The target is putative prophage PSSB64-02, Orf10, from Pseudomonas.

Target sequence: MAFGLRTFGADGALQINENSFTMRVVFTTVVDRSGWTLDGTFTGSGYRQWAVDGKPGNCTACLIPIGSFSDNTTQYETEMLDGVVRVYNYNRGFPAGKVLANVSSMRLLVVRFA

Starting minibinder sequence: SEEDFEEFAVDVPLKDEDKDILLIILAAVLVQKLLVKRGRPAEVGYGRVYRKNGKLYVRTLKEGVEEIRRKVEEYLKKLAQ

The two are predicted to dock like this:
Amino acid sequence: MAFGLRTFGADGALQINENSFTMRVVFTTVVDRSGWTLDGTFTGSGYRQWAVDGKPGNCTACLIPIGSFSDNTTQYETEMLDGVVRVYNYNRGFPAGKVLANVSSMRLLVVRFA
Amino acid sequence: SEEDFEEFAVDVPLKDEDKDILLIILAAVLVQKLLVKRGRPAEVGYGRVYRKNGKLYVRTLKEGVEEIRRKVEEYLKKLAQ
Repeated sequence: MAFGLRTFGADGALQINENSFTMRVVFTTVVDRSGWTLDGTFTGSGYRQWAVDGKPGNCTACLIPIGSFSDNTTQYETEMLDGVVRVYNYNRGFPAGKVLANVSSMRLLVVRFA
Repeated sequence: SEEDFEEFAVDVPLKDEDKDILLIILAAVLVQKLLVKRGRPAEVGYGRVYRKNGKLYVRTLKEGVEEIRRKVEEYLKKLAQ
């Protein structure tokens, strides 16, 4: 059986199936509570980053849970940049209540889709 | 800015650890592909897909979020059957 997924979109450009197999993991690592480069957004805020062969136009980053967390667990956040993937120890783009992530670890995946 | 982002829960049950991982990956790919199609890839490297409260959540740009939510839910509901 060929691995693949199909989508029903209004736009065929988003269709993923066994005949357009364009998804692959090009980088993975475990991210834990250490090694942050402080960015000055607030006390303790920072990021870690890795060089990857990808950019936002052809890659996306996501984080997979390791172990259990509760409804109150604040998770890391990803950012895909040209040639670099970042993980932040806080959530950017949320209006209020900026807090450091309290998750212990997550698995980062960078997925190439084009 | 922080005001430009919105978070939504995808109305799809998460039941199986391996299937949940696949759904997270697919949602992340779908969101990014939709944002690229809208010409926003550099601005939307902040897009995020994660598990919370037994559900899949997506945080993305507020602009166009309703179309993104609808398309992601349509696709993932069919896969989660």

Every structure and binding outcome described here is a computational prediction, not a measurement.

## Design 1: p.Leu30Ala/p.Gln32Phe

The p.Leu30Ala/p.Gln32Phe variant shows far poorer predicted binding than the starting sequence, which remains the parent. In the binder's first helix, Leu30 only grazes target Leu14, whereas Gln32 hydrogen-bonds to the backbone of target Pro56 and rests against Thr60 and Phe113. The variant cannot be placed reliably on the target. A phenylalanine side chain cannot make that hydrogen bond, a plausible cause, although the two swaps are not separated.

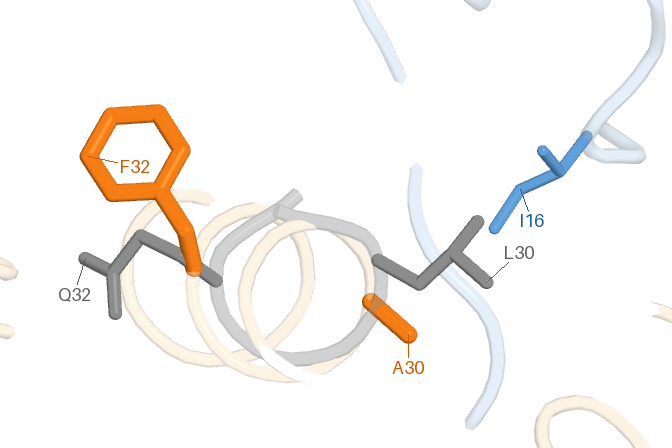
Binder swaps p.Leu30Ala/p.Gln32Phe with target Ile16, the old binder overlaid on the new pose, with old side chains gray, new ones orange and target residues blue. Only one of the repeated predictions is pictured each time, with dashes for its possible hydrogen bonds; the text follows the consensus of the predictions, so the two can differ.

## Design 2: p.Asn53Asp

The effect of p.Asn53Asp on modelled binding is essentially neutral, and the swap is not kept. Binder loop residue Asn53 lies against target Asp71. Aspartate keeps this contact while bringing two negative charges together, apparently at little cost.

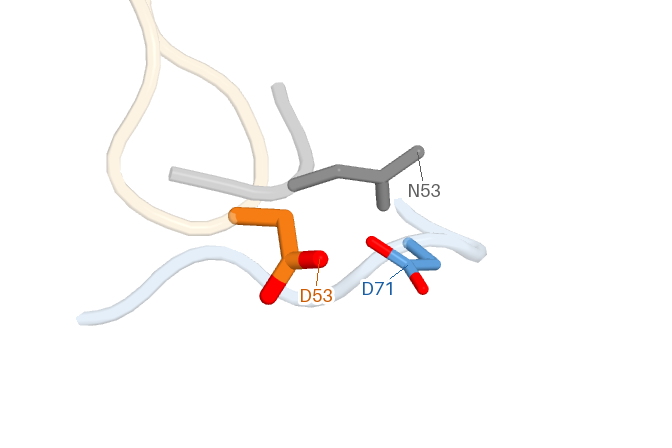
Binder swap p.Asn53Asp with target Asp71.

## Design 3: p.Tyr75Thr

Modelled in complex with the target, p.Tyr75Thr is seemingly a much weaker binder, so the parent sequence stands. Tyr75, in the binder's second helix, makes only marginal contact with target Ile16, yet the threonine variant has no dependable binding pose. The contacts do not explain so large a loss; the aromatic ring may help support the binder's own fold.

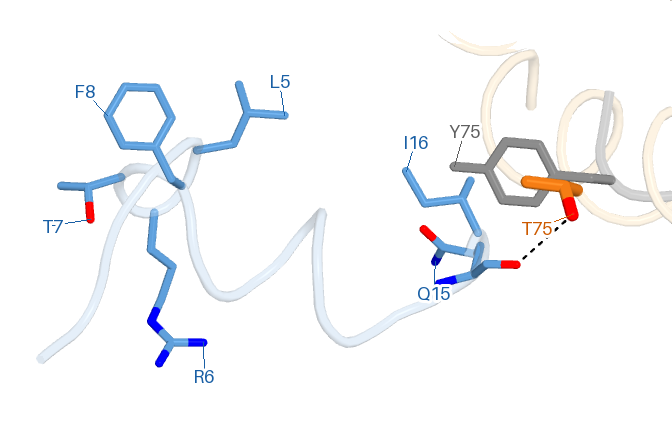
Binder swap p.Tyr75Thr with target Leu5, Arg6, Thr7, Phe8, Gln15 and Ile16.

## Design 4: p.Lys37Arg

Judged against the parent sequence, p.Lys37Arg confers diminished predicted binding and is dropped. Lys37, in the binder's first helix, has no persistent partner on the target, while arginine brushes target Ala13 and Leu14. The positive charge is conserved, and these faint contacts offer no clear reason for the decline.

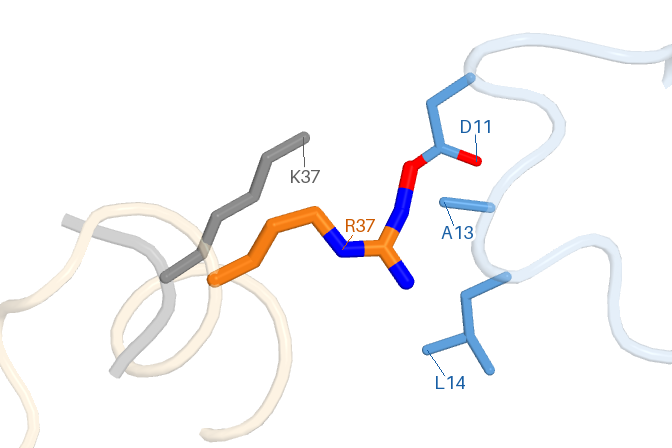
Binder swap p.Lys37Arg with target Asp11, Ala13 and Leu14.

## Design 5: p.Ile25Leu

With p.Ile25Leu, computed binding deteriorates sharply versus the parent sequence, which is retained. Ile25, in the binder's first helix, sits against the hydrophobic target strand residues Leu109 and Val111. With leucine, no convincing complex emerges. The two side chains are equal in size but branch at different carbons, suggesting that this patch selects for shape as well as hydrophobicity.

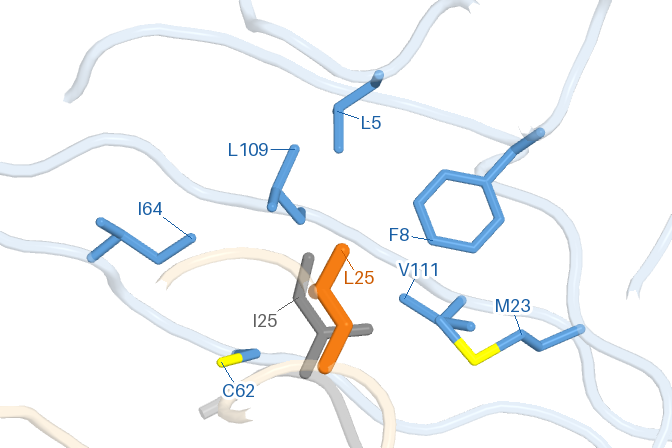
Binder swap p.Ile25Leu with target residues including Met23, Ile64, Leu109 and Val111.

## Design 6: p.Arg51Tyr

For p.Arg51Tyr, predicted binding to the target is much higher, and this design becomes the parent sequence. Arg51, in the binder's second strand, hydrogen-bonds through its backbone to target Gln75. Tyrosine preserves that bond and adds packing against target Pro65. Aromatic rings pair well with proline, which may underlie the gain.

The binder also shifts on the target. Its Ile24, Ile25 and Lys52 gain contacts with target Cys62, Phe8 and Phe69, respectively, while its Glu2 leaves target Gly93, so the benefit may extend beyond the swapped position.

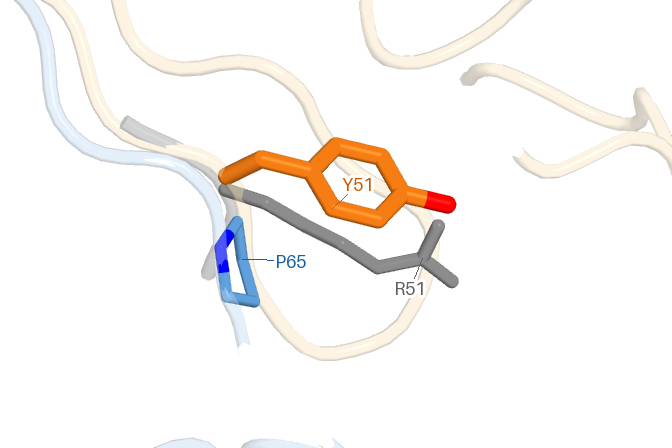
Binder swap p.Arg51Tyr with target Pro65.

## Design 7: p.Val29Lys/p.Lys52Ser

The p.Val29Lys/p.Lys52Ser variant shows far poorer modelled binding and is set aside. In the parent sequence, first-helix Val29 nestles among target Phe21, Met23, Val111 and Phe113. Binder strand residue Lys52 contacts target Phe69 and Asp71, hydrogen-bonding to the latter's backbone. The variant has no reliable placement. Burying a charge in the hydrophobic site around position 29 is a likely penalty, but shortening residue 52 may contribute.

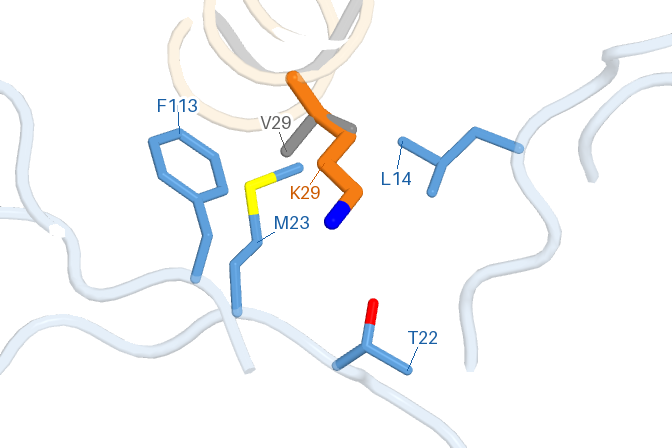
Binder swap p.Val29Lys with target Leu14, Thr22, Met23 and Phe113, the old binder overlaid on the new pose.

## Design 8: p.Leu30Arg/p.Lys71Gln

The effect of p.Leu30Arg/p.Lys71Gln on predicted binding is strongly detrimental, and neither swap is kept. Binder Leu30, in the first helix, and Lys71, in the second, lightly touch target Phe21 and Asn19, respectively; neither replacement holds a lasting contact. Binder Lys33 also parts from target Phe21, and the backbone-to-backbone hydrogen bond between binder Asn53 and target Phe69 disappears. These indirect losses may matter more than the local ones, but cannot be assigned to either swap.

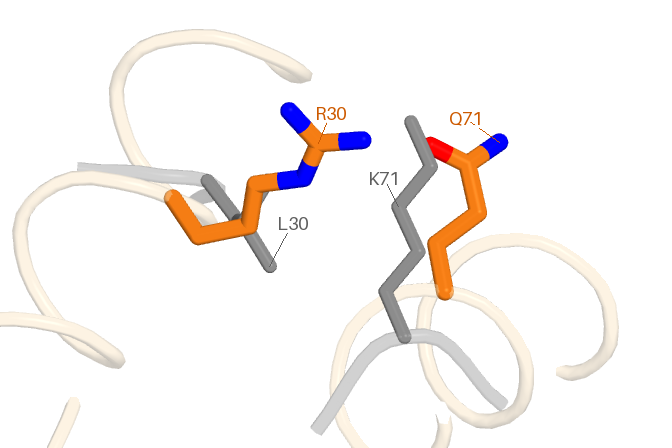
Binder swaps p.Leu30Arg/p.Lys71Gln, the old binder overlaid on the new pose, with no target residue near enough to draw.

## Design 9: p.Leu26Tyr/p.Arg48Lys

In the modelled complex, p.Leu26Tyr/p.Arg48Lys is seemingly a stronger binder, and both swaps join Tyr51 in the parent sequence. In the binder's first helix, Leu26 lies against target Glu18 and Met23. Tyrosine instead meets target Asn19 and Phe21 and hydrogen-bonds to Asn19, while binder Ile25 gains contact with target Ile16.

In the binder's second strand, Arg48 hydrogen-bonds to target Asn91 and the Phe94 backbone, whereas lysine only skims target Glu77. Tyrosine, whose ring and hydroxyl suit a mixed aromatic and polar site, looks the likelier source of the gain, but neither swap is tested alone.

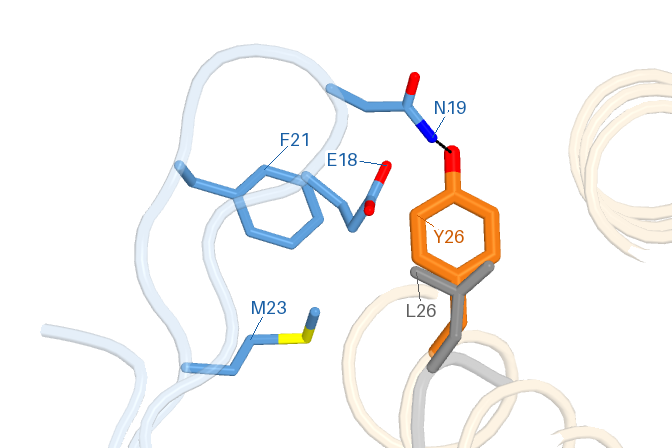
Binder swap p.Leu26Tyr with target Glu18, Asn19, Phe21 and Met23.

## Design 10: p.Asp18Glu/p.Gly45Pro

For p.Asp18Glu/p.Gly45Pro, computed binding is about steady, and the parent sequence is unchanged. Asp18, in the binder's first helix, contacts target Phe3 and hydrogen-bonds to the Gly4 backbone; the longer glutamate forms a salt bridge with target Arg6 instead. Proline removes the faint contacts of binder loop residue Gly45 with target Glu77 and Arg92 to Phe94. Binder Ile25 and Val29 also lose target Ile16 and Val111, respectively. The salt bridge may roughly offset these losses.

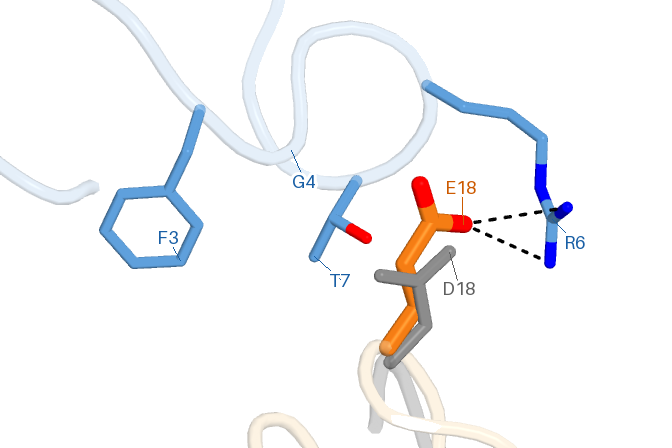
Binder swap p.Asp18Glu with target Phe3, Gly4, Arg6 and Thr7.

## Design 11: p.Tyr51Asn/p.Asn53Met

The p.Tyr51Asn/p.Asn53Met variant shows much poorer predicted binding and is not carried forward. Binder Asn51 keeps the backbone hydrogen bond to target Gln75 but lacks tyrosine's contact with Pro65. Binder Met53 merely leans on target Asp71, where asparagine hydrogen-bonds to both Asp71 and the Phe69 backbone. Closer contact between binder Tyr50 and target Gln75 evidently does not compensate. The result fits a role for the ring at position 51, as in design 6, though both swaps may cost something.

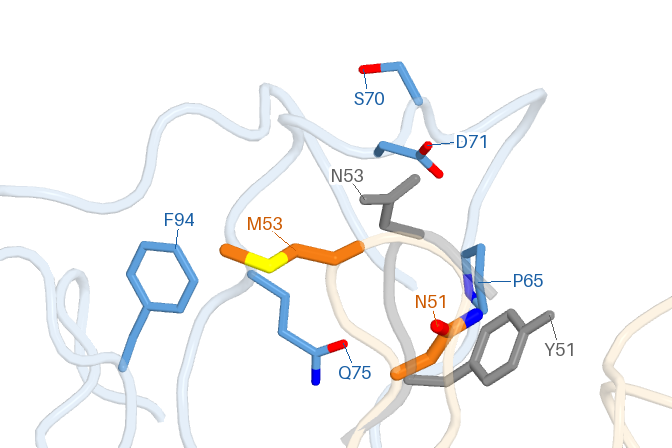
Binder swaps p.Tyr51Asn/p.Asn53Met with target residues including Pro65, Asp71 and Gln75, the old binder overlaid on the new pose.

## Design 12: p.Ala28Lys/p.Tyr50Phe

The effect of p.Ala28Lys/p.Tyr50Phe on modelled binding is detrimental, so the parent sequence stays. Ala28, in the binder's first helix, scarcely reaches target Thr60 and Cys62. Lysine hydrogen-bonds to target Thr60 and the Ala61 backbone and lies along Ala61 and Cys62. Binder strand position 50 grazes target Gln75 with either ring. However, binder Ile24 loses target Cys62, and binder Asn53 loses its backbone bond to target Phe69. The long lysine may gain its contacts at the expense of the wider fit, although its effect is not isolated.

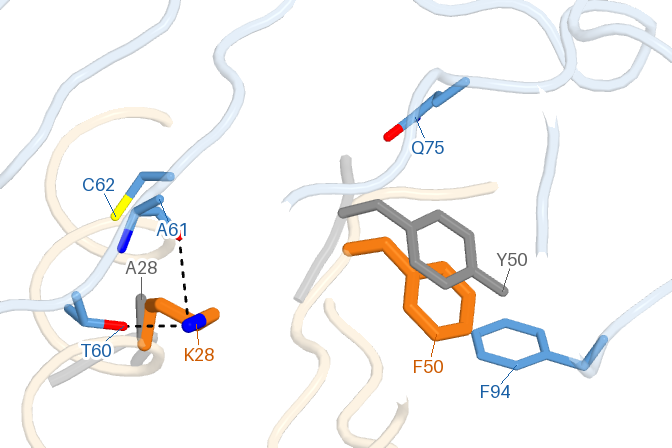
Binder swaps p.Ala28Lys/p.Tyr50Phe with target Thr60, Ala61, Cys62, Gln75 and Phe94.

## Design 13: p.Lys52Phe/p.Tyr75His

Modelled with the target, p.Lys52Phe/p.Tyr75His is seemingly a weaker binder and is not adopted. Binder Lys52 now only brushes target Phe69, Ser70, Asp71, Thr73 and Gln75, and phenylalanine settles more firmly against Phe69, Ser70 and Asp71. Binder His75 keeps tyrosine's contact with target Glu18 and adds Phe3. Despite this extra packing, the backbone bond from binder Asn53 to target Phe69 is again lost. That loss, or removal of Tyr75 as in design 3, could account for the decline.

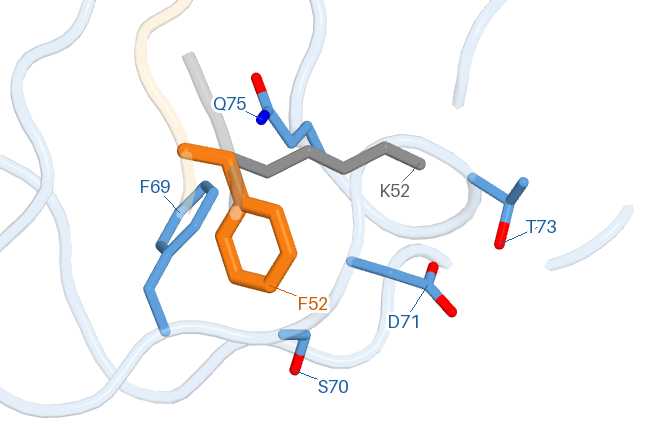
Binder swap p.Lys52Phe with target Phe69, Ser70, Asp71, Thr73 and Gln75.

## Design 14: p.Gln32Tyr

Judged against the parent sequence, p.Gln32Tyr confers greatly diminished predicted binding and is discarded. Binder Gln32 hydrogen-bonds to the target Pro56 backbone while fitting against Thr60 and Phe113; with tyrosine, the binder's position becomes uncertain. Together with design 1, this suggests that the site suits a slender, flexible amide better than an aromatic ring, even one able to donate a hydrogen bond.

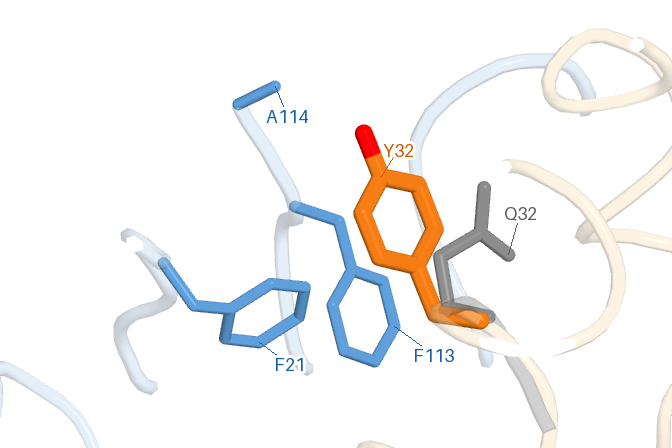
Binder swap p.Gln32Tyr with target Phe21, Phe113 and Ala114, the old binder overlaid on the new pose.

## Design 15: p.Lys33Trp/p.Tyr50Ser

With p.Lys33Trp/p.Tyr50Ser, computed binding deteriorates severely versus the parent sequence, and both swaps are dropped. Local contacts change little: first-helix position 33 meets target Phe21 and Phe113 with either side chain, and binder position 50 still skims target Gln75. The binder moves, however, so that its Leu22 and Ile25 leave target Ile16, its Val29 leaves target Val111, and its Ile25 reaches target Met23. Bulky tryptophan may displace the helix, or serine may weaken the binder's strand.

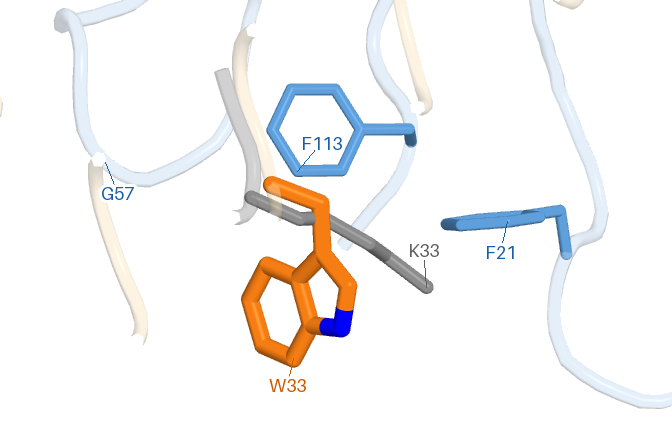
Binder swap p.Lys33Trp with target Phe21, Gly57 and Phe113.

## Design 16: p.Val29Leu/p.Ala42Gly

For p.Val29Leu/p.Ala42Gly, predicted binding is far lower, and the parent sequence is retained. Binder Val29 fits against target Met23, Val111 and Phe113, while binder loop residue Ala42 just reaches target Pro56. The variant yields no trustworthy pose. Leucine may be too large for a site that seems suited to a compact hydrophobic residue, though glycine could also loosen the loop.

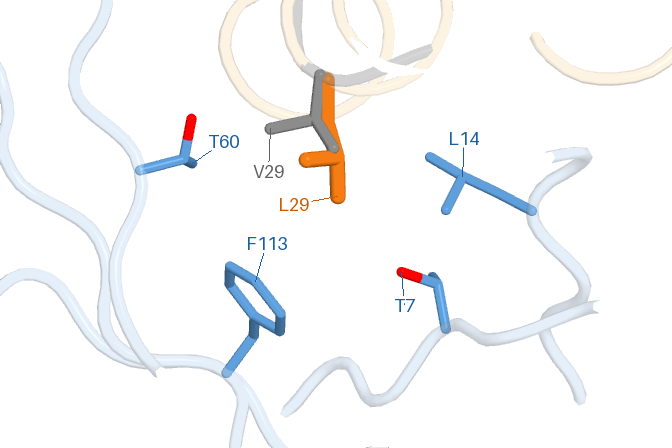
Binder swap p.Val29Leu with target Thr7, Leu14, Thr60 and Phe113, the old binder overlaid on the new pose.

## Final sequence and target preferences

Design 9, carrying p.Leu26Tyr/p.Arg48Lys/p.Arg51Tyr relative to the start, ranks best overall. Its predicted binding is far better than that of the starting sequence, and its interface is modelled with confidence.

Final sequence: SEEDFEEFAVDVPLKDEDKDILLIIYAAVLVQKLLVKRGRPAEVGYGKVYYKNGKLYVRTLKEGVEEIRRKVEEYLKKLAQ

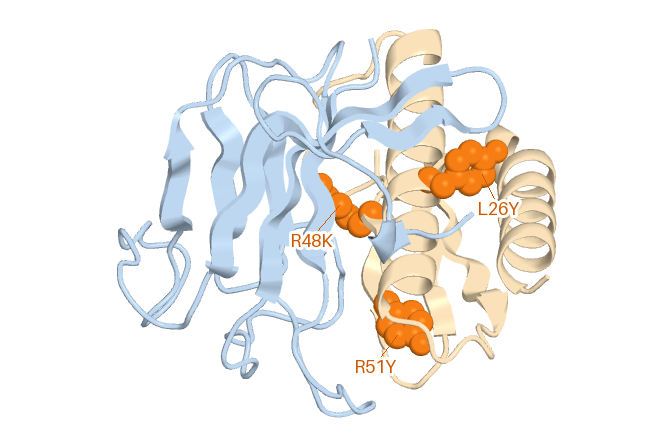
The whole final complex, with the target pale blue, the binder pale orange and side chains that differ from the start as orange spheres.

The predictions favor a binder helix that lays closely fitted hydrophobic side chains across the target's strands. Binder Ile21 and Ile24 cover target Ile64, Ile25 meets target Ile16, Leu109 and Val111, and Val29 meets target Met23, Val111 and Phe113. Beta-branched residues appear preferable at 25 and 29, with the cleaner evidence at 25. Alongside this core, the models favor binder Gln32 for the target Pro56 backbone, and binder Tyr26, tested only with Lys48, for target Asn19 and Phe21.

Beyond the helix, the clearest predicted benefit comes from tyrosine at binder position 51, against target Pro65. The nearby backbone bond between binder Asn53 and target Phe69 seems worth preserving, as does binder Tyr75. The predictions disfavor leucine at binder position 25, aromatic rings at 32, arginine at 37 and threonine at 75. On the weaker evidence of paired swaps, they also argue against charge or extra bulk at 28 and 29, replacement of Leu30, and tryptophan at 33. Added local contacts are not favored when the existing fit is disturbed elsewhere.